Researcher: The surface this nanobody covers is a stretch of beta strands and a neighbouring helix on an RNA 2',3'-cyclic phosphodiesterase from Alcaligenaceae.

The target sequence is MPNHHRVFFALWPSAADAARLEGWARAAHAVCGGRMSPLENLHMTLAYLGVTEHERVRALCAAAARWRIDAGAMLLDRYGHFPKPRVVWAGPAEEGGGPAWLHALHGDLWRRLEPLGWPRPDRPFHPHITLLRKVASFDPCFLPPPEPIAWTPRRCVLVASRSSDRGVWYEALWSRALGGD

The starting binder is EVQLVESGGGLVQAGDSLRLSCTASGRTSGVVRMAWFRQAPGKEREFVSVIRINFDGTDYADSVRGRFSISADSAKNTVYLQMNSLKPEDTAVYYCAVLKRMPPDGLYDESDVRHWGQGTQVTVSS

This is the structural model for those sequences.
């Protein structure tokens, strides 16, 4: 058994929503190159926790079982670029930075994580789904406007990232179905 | 090698409950993700439920969520599937499985399986 896990909380798209985002990624890739994220890896990170000891992950999962996690709809309607990590992403309109419920969820999640020993970052939350990596420069003016995606996340996941010779892959350590009956 | 033995199948009426069990034996040090799949007549084998042992992390197919409950006894290397409010559509051979990983998107298929059990028949009459 691994003694440590590199972990983060994320909202995970359905297969149908991932396929729509793949269409966005293909369009951007045709213009700016880079490396497309695998379809099965598309996600929106809520909280990066980092390398975490196995027993601490177990304790976190036990605490999270009692949490209420509510999600609504958001509109993904633009591309963005983070120059330093060199990624192109899908996100909500630049003015809103996402709906109020998403920011409340992010805040509530950190409010629960802090007493468990994870410090809240002091930077703003920038919700995004990474589509392409290794993109040094990006100008969205060279892309057709993407068809907006109304996305209601159906899964919140505590994800472990793993490394191999073939790249990074993810597995769920804990998950919560959202908005279901 | 890992061997998986299912038990608890049978014939029941719609609305009844049934509990399946699956015990792992052999080289079980890597058995951390145990799952149930099922195969109805004329259909492909489909995911039912999974548990990550010792994290109490569970997941379910939408068709059974709220009706089925998976649990584990790690001391016995055994997982259980409690099946409540059974429907004729639940009629299938139920297979225990050990998974290679739990995909974050919750979409499990046979390529995620490392070891299969022999299966146990569940028949739900109307």
């Amino acid at each position: 058994m691994p003694n440590h896990h590199r972990v983060f909380f994320a909202l995970w798209p359905s297969a149908a929503d991932a396929a729509r985002l793949e269409g966005w990624a293909r369009a951007a890739h045709a213009v700016c190159g880079g490396r497309m994220s695998p379809l099965e890896n598309l996600h929106m990170t809520l909280a990066y926790l980092g390398v975490t000891e196995h027993e601490r992950v177990r304790a976190l999962c036990a605490a999270a079982a009692r949490w209420r996690i509510d999600a609504g709809a958001m509109l993904l309607d633009r591309y963005g670029h983070f120059p330093k990590p060199r990624v192109v992403w899908a996100g909500p309109a630049e003015e809103g930075g996402g709906p109020a419920w998403l920011h409340a969820l992010h805040g509530d999640l950190w409010r629960r994580l802090e007493p468990l020993g994870w410090p809240r970052p002091d930077r703003p939350f920038h919700p995004h789904i990474t589509l392409l990596r290794k993109v040094a420069s990006f100008d969205p003016c060279f892309l057709p406007p993407p068809e907006p995606i109304a996305w209601t996340p159906r899964r919140c996941v505590l994800v472990a990232s793993r490394s191999s010779d073939r790249g990074v892959w993810y597995e769920a350590l804990w998950s919560r179905a959202l908005g279901g009956d | 090698e890992v061997q998986l033995v299912e038990s608890g199948g049978g014939l029941v009426q719609a609305g009844d409950s049934l509990r399946l069990s699956c015990t792992a034996s052999g080289r079980t040090s890597g058995v951390v993700r145990m799952a149930w799949f099922r195969q109805a007549p004329g259909k492909e084998r489909e995911f039912v439920s999974v548990i990550r042992i010792n994290f109490d992390g569970t997941d379910y197919a939408d068709s059974v969520r709220g009706r089925f409950s998976i649990s584990a006894d790690s001391a016995k290397n055994t997982v259980y599937l409690q099946m409540n409010s059974l429907k004729p559509e639940d009629t299938a051979v139920y297979y225990c499985a050990v998974l290679k990983r739990m995909p974050p998107d919750g979409l499990y298929d046979e390529s995620d399986v490392r070891h299969w059990g022999q299966g146990t028949q569940v028949t739900v009459s109307s």

Modeller: The structures and outcomes here are all predictions, with no binding measurements behind them. Numbering is sequential along each chain, rather than by an antibody scheme. Substitutions are always in the binder, and the residues they contact are the target's. Each round is compared with the working design, the best so far.

Researcher: What does Arg101 to Tyr do? This CDR3 arginine lies against Trp169 and hydrogen-bonds to the backbone of Tyr170.

Modeller: It comes out far behind in the prediction, with no reliable placement of the binder. A rigid ring probably cannot reproduce arginine's reach and hydrogen bonding.

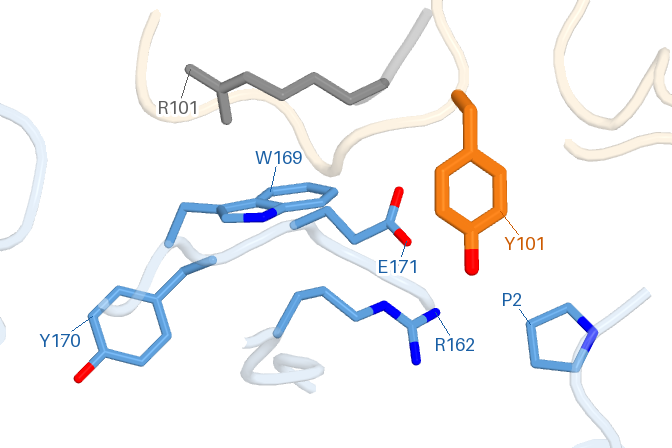
Arg101 to Tyr overlaid on the earlier pose near Trp169 and Tyr170, with the old side chain gray, the new orange and target residues blue. The close-ups each come from a single predicted structure, whose polar contacts are dashed; the text goes by what most predictions agree on, which may be fewer bonds.

Researcher: And Val32 to Pro with Pro104 to Leu? Val32, in CDR1, touches Met1. Pro104 nestles against Trp12, Tyr170 and Glu171, its backbone hydrogen-bonding to Arg155.

Modeller: The pair is expected to reduce affinity sharply, and the pose becomes uncertain. Moving a proline from one loop to another could reshape both.

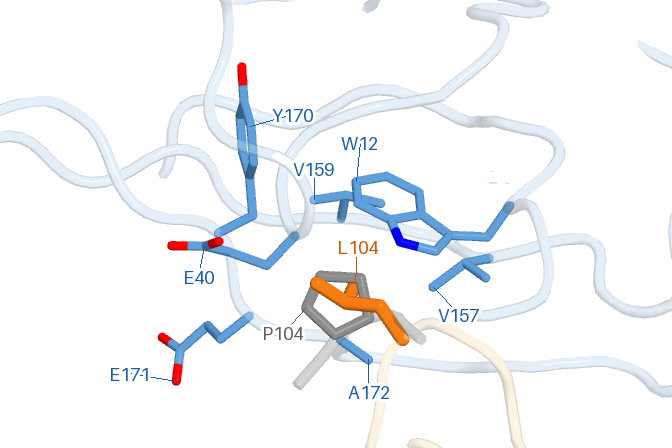
Pro104 to Leu beside the target's Trp12, Tyr170 and Glu171.

Researcher: What about Asp105 to Ser, where the CDR3 aspartate only grazes Trp12, Pro13 and Arg155?

Modeller: Serine comes out ahead in the prediction and joins the working design. Its backbone hydrogen-bonds to Arg155, perhaps because a smaller side chain lets the loop settle closer.

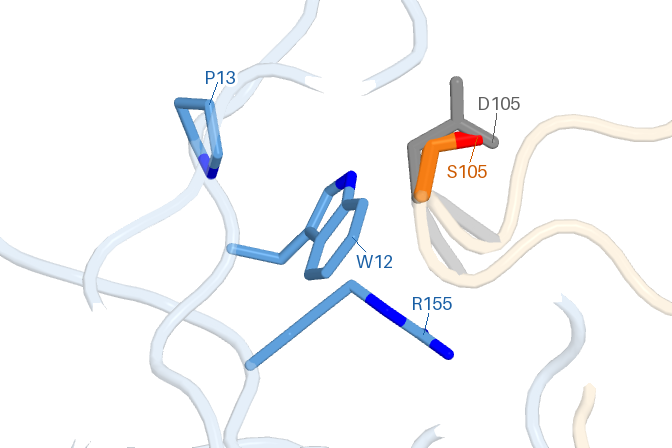
Asp105 to Ser with the target's Trp12, Pro13 and Arg155.

Researcher: Next are Phe55 to Tyr and Pro103 to Tyr. Phe55, in CDR2, sits among His54, Val57, Arg58, Cys61 and Leu173, while Pro103 brushes Ala172.

Modeller: Together they fall far behind in the prediction, leaving no dependable pose. A buried hydroxyl at 55 or extra bulk at 103 could be responsible.

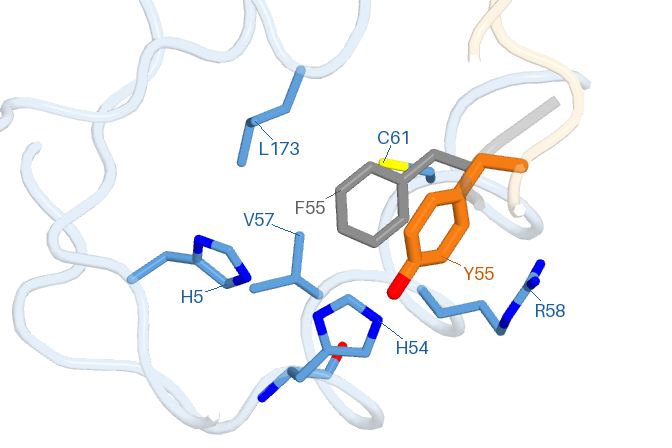
Phe55 to Tyr overlaid on the earlier pose, among the target's Val57, Arg58 and Leu173.

Researcher: How about Asn54 to Ser with Ser105 to Thr? The binder's Asn54 touches Met1 and His54 and makes a backbone hydrogen bond to Arg58. Ser105 has its bond to Arg155.

Modeller: A large drop in affinity is expected, and the binder's position is unresolved. Serine may be too short, or threonine's branch may crowd the loop.

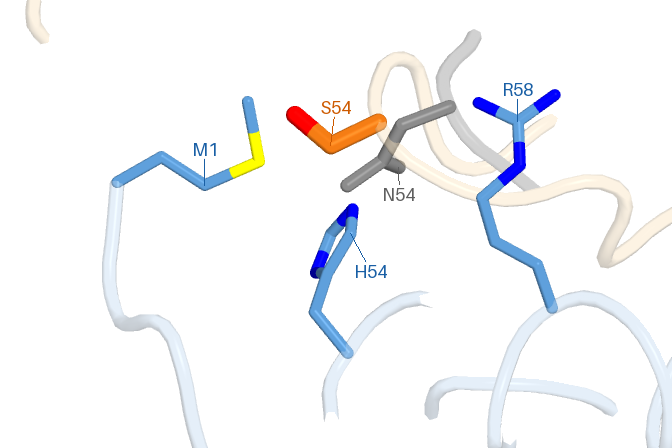
Asn54 to Ser near the target's Met1, His54 and Arg58.

Researcher: Then Val32 to Ile with Arg52 to Pro? Val32 touches Met1. Arg52, in CDR2, forms a salt bridge with Glu171 and contacts Leu173, but lies near the positive Arg162.

Modeller: They come out about level in the prediction, so the working design stands. Ile32 still touches Met1, while Pro52 has no lasting contact. Relief from charge repulsion may offset the lost bridge.

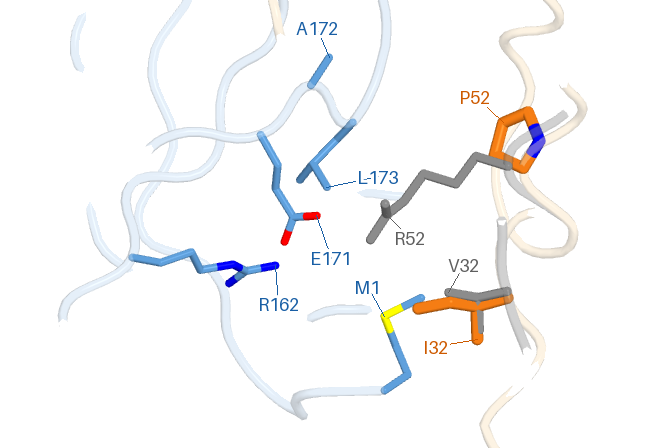
Arg52 to Pro and Val32 to Ile, with the target's Met1, Arg162 and Glu171.

Researcher: What of Pro104 to Met with Gly106 to Trp? The proline rests on Trp12, Tyr170 and Glu171, and the glycine skims Arg155.

Modeller: This variant trails far behind in the prediction and has no trustworthy pose. Proline and glycine both help backbones turn, so the loop may lose its shape.

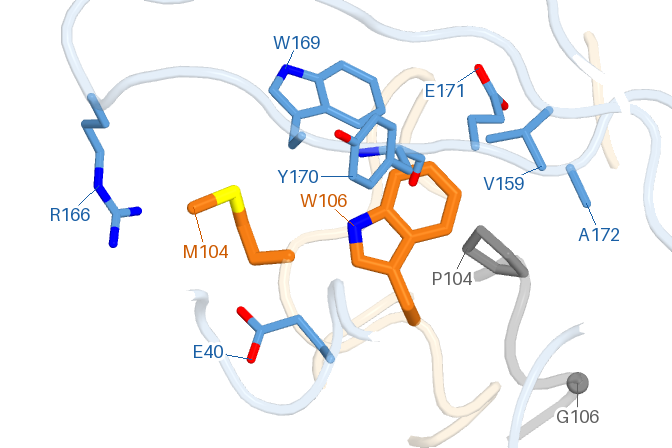
Pro104 to Met and Gly106 to Trp overlaid on the earlier pose, near the target's Trp169, Tyr170 and Glu171.

Researcher: And Arg33 to Asp with Pro104 to Val? Arg33, in CDR1, forms a salt bridge with Glu171, which Pro104 also touches.

Modeller: Affinity is expected to fall steeply, with no clear docking. Aspartate would face a like charge, though losing the proline might be enough alone.

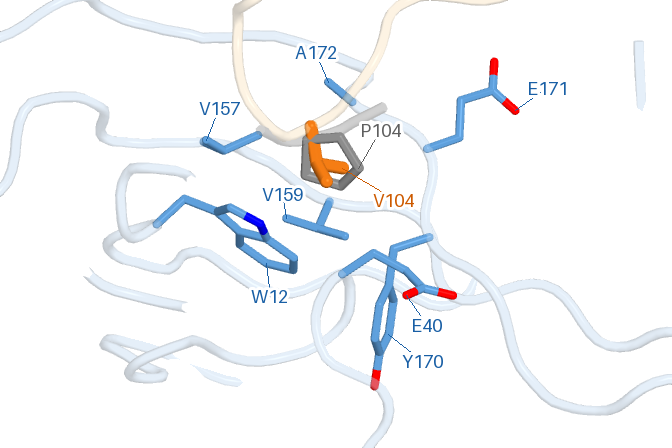
Pro104 to Val beside the target's Trp12, Tyr170 and Glu171.

Researcher: What happens with Met102 to Gly and Ser105 to Thr? Met102 hydrogen-bonds to Ala172, backbone to backbone, and Ser105 bonds to Arg155.

Modeller: The prediction puts them far behind, without a settled pose. Glycine could keep that bond but may loosen the loop. Threonine is again a suspect, though never isolated.

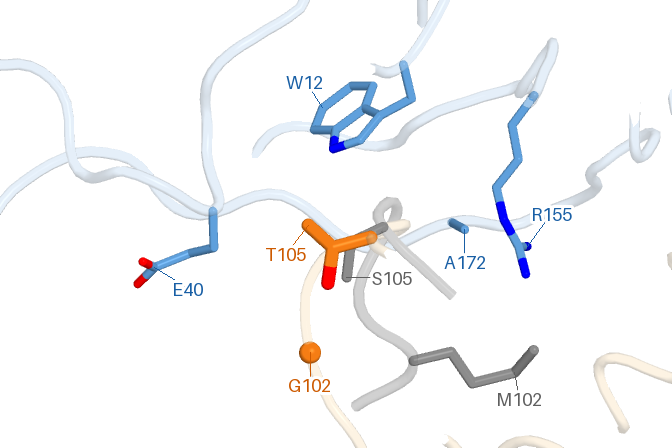
Ser105 to Thr and Met102 to Gly, with the target's Arg155 and Ala172.

Researcher: And Pro103 to Leu alone, given the proline's faint contact with Ala172?

Modeller: It is expected to reduce affinity greatly, and the binder cannot be placed reliably. So small a contact doesn't explain that; leucine may disturb the loop's conformation.

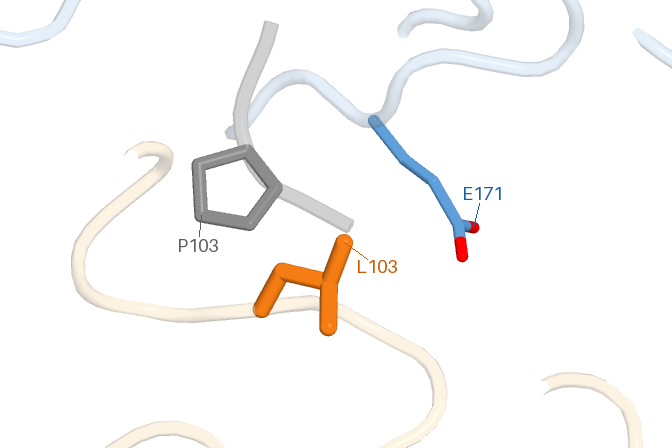
Pro103 to Leu overlaid on the earlier pose, near the target's Glu171.

Researcher: How do Ile53 to Asn and Phe55 to Met fare? Ile53 has no persistent target contact, while Phe55 lies between the helix and Leu173.

Modeller: They land far behind in the prediction, with the pose in doubt. Methionine may fill the space less well than a flat ring, or Ile53 may support CDR2 internally.

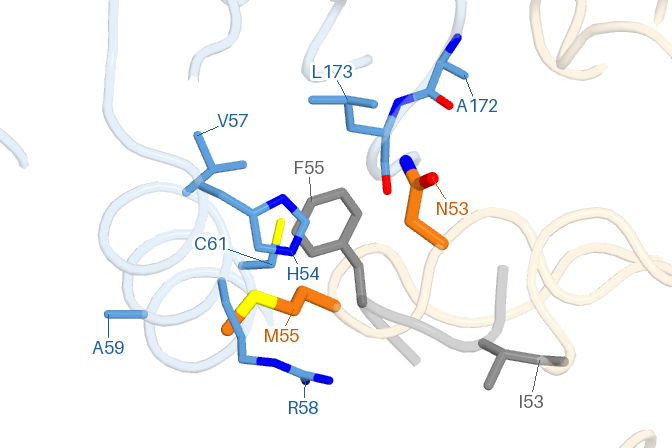
Phe55 to Met and Ile53 to Asn overlaid on the earlier pose, near the target's Val57, Cys61 and Leu173.

Researcher: What about Pro103 to Asn with Asp109 to Ser? Pro103 brushes Ala172, and Asp109, also in CDR3, stays clear of the target.

Modeller: These are expected to enhance affinity, and both enter the working design. Asn103 only grazes Arg155 and Ala172, Ser109 remains clear, and Val32 loses touch with Met1. The contacts don't explain the gain, although position 103 evidently need not be proline.

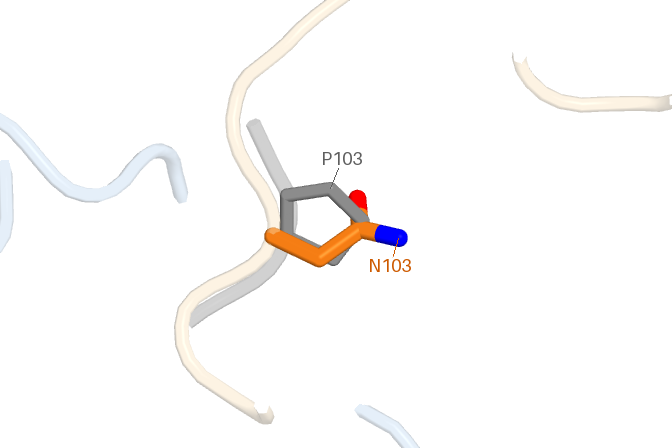
Pro103 to Asn, with no target residue close enough to be drawn.

Researcher: Next, Asp56 to Thr with Pro104 to Tyr? Asp56, in CDR2, makes no regular contact, and Pro104 still meets Trp12, Tyr170 and Glu171.

Modeller: The pair comes out far behind in the prediction, lacking a credible pose. Tyrosine may be too large for proline's niche, though the threonine could contribute.

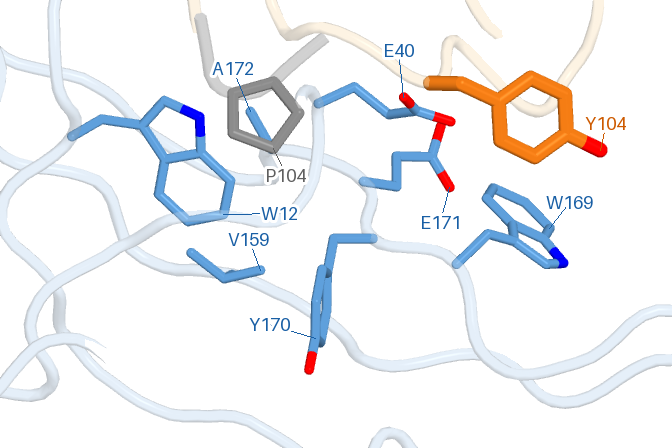
Pro104 to Tyr overlaid on the earlier pose, beside the target's Trp12, Tyr170 and Glu171.

Researcher: And Ser105 to Asp, restoring the original residue where serine's backbone bonds to Arg155?

Modeller: The reversal is expected to reduce affinity markedly, and the pose turns unreliable. That again favors serine, despite the positive charge nearby. The starting binder accommodates aspartate, so its cost may depend on the other CDR3 substitutions.

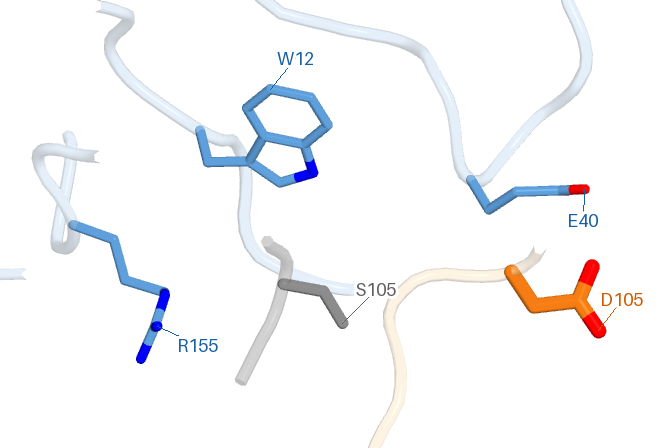
Ser105 to Asp near the target's Trp12, Glu40 and Arg155.

Researcher: What about Arg101 to Asn with Pro104 to Tyr? Arg101 touches Trp169 and Glu171 and bonds to Tyr170's backbone, beside Pro104's contacts.

Modeller: Far behind in the prediction, with no convincing placement. Asparagine probably lacks the reach, but either substitution could account for the loss.

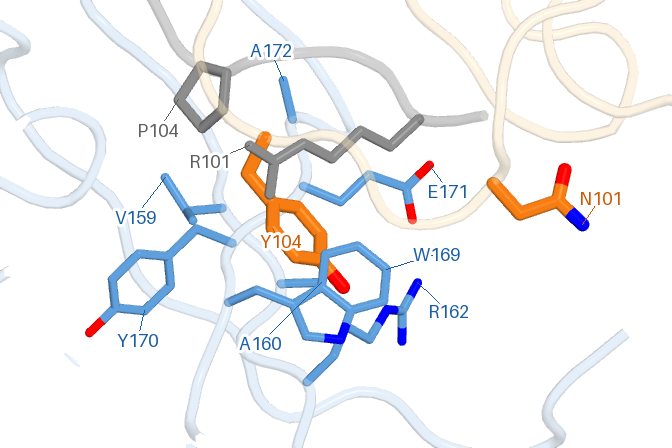
Pro104 to Tyr and Arg101 to Asn overlaid on the earlier pose, near the target's Trp169, Tyr170 and Glu171.

Researcher: Then Asn54 to Asp with Gly57 to Thr, both in CDR2? Asn54 now only skims Met1 and Arg58, and Gly57 brushes Leu173.

Modeller: They come out far ahead in the prediction and join the working design. Asp54 touches the target's His54 and makes a backbone hydrogen bond to Arg58. Thr57 rests against Cys61, Leu173 and Trp174 and hydrogen-bonds to Leu173's backbone, while Phe55 gains contact with His5. Threonine plausibly fills a gap, and aspartate may suit the nearby arginine, but their shares cannot be separated.

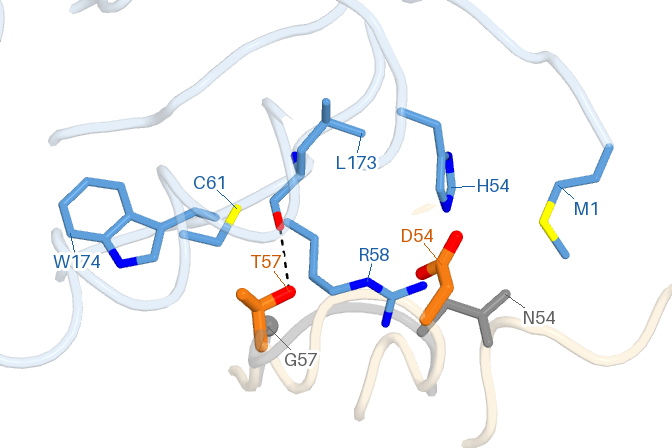
Asn54 to Asp and Gly57 to Thr, with the target's His54, Arg58, Cys61, Leu173 and Trp174.

Researcher: And Phe55 to Gln? The ring is surrounded by His5, His54, Val57, Arg58, Cys61 and Leu173.

Modeller: Glutamine is expected to reduce affinity substantially. The binder shifts, with Gln55 touching Trp174 and bonding to Leu173's backbone. Arg33 and Arg52 lose their salt bridges to Glu171, although Arg101 gains one with Glu40. The hydrophobic ring probably anchors the original pose.

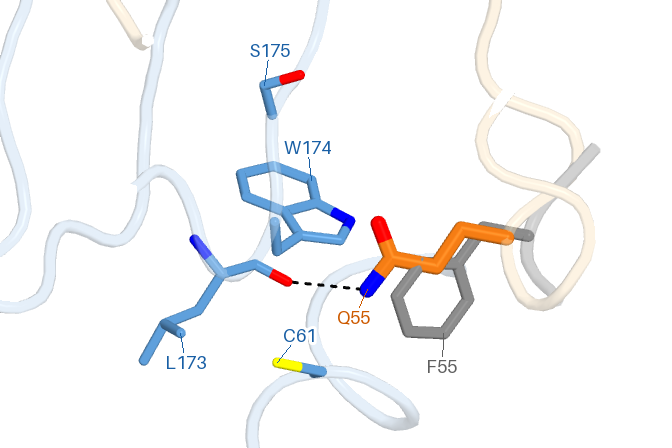
Phe55 to Gln with the old binder overlaid on the new pose, near the target's Cys61, Leu173 and Trp174.

Researcher: Which design is best overall?

Modeller: The one carrying Asn54 to Asp, Gly57 to Thr, Pro103 to Asn, Asp105 to Ser and Asp109 to Ser. It comes out far ahead of the start in the prediction, with a confidently modelled interface.

Its sequence is EVQLVESGGGLVQAGDSLRLSCTASGRTSGVVRMAWFRQAPGKEREFVSVIRIDFDTTDYADSVRGRFSISADSAKNTVYLQMNSLKPEDTAVYYCAVLKRMNPSGLYSESDVRHWGQGTQVTVSS

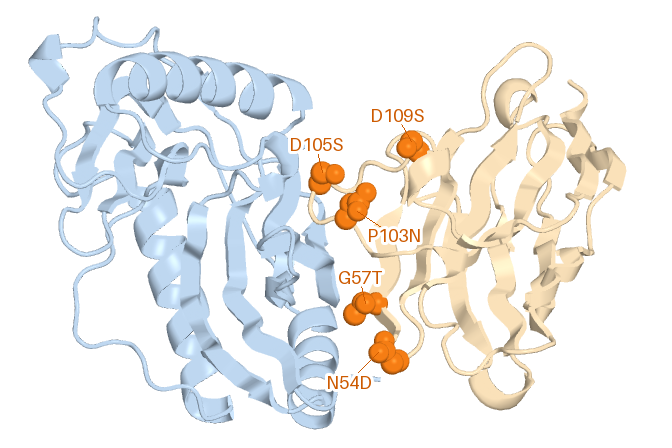
The final complex, with the target pale blue, the binder pale orange and side chains differing from the start as orange spheres.

Researcher: So what does this target want from a binder?

Modeller: In CDR2, the predictions favor phenylalanine at 55, between the target's helix and Leu173, flanked by Asp54 and Thr57 as a pair. In CDR3, they favor Arg101 against Trp169, the backbone of Met102 bonded to Ala172, and compact Pro104 against Trp12 and Tyr170. They prefer small, neutral serine at 105, although its bond to Arg155 is not evident in the final model. Arg33 and Asp59 supply charges complementary to the target's Glu171 and Arg155, while Arg52 seems more negotiable.

They disfavor glutamine at 55, tyrosine at 101, leucine at 103 and aspartate at 105. Every variant replacing Pro104 also falls far behind, always alongside a second substitution, so keeping that proline is the cautious choice.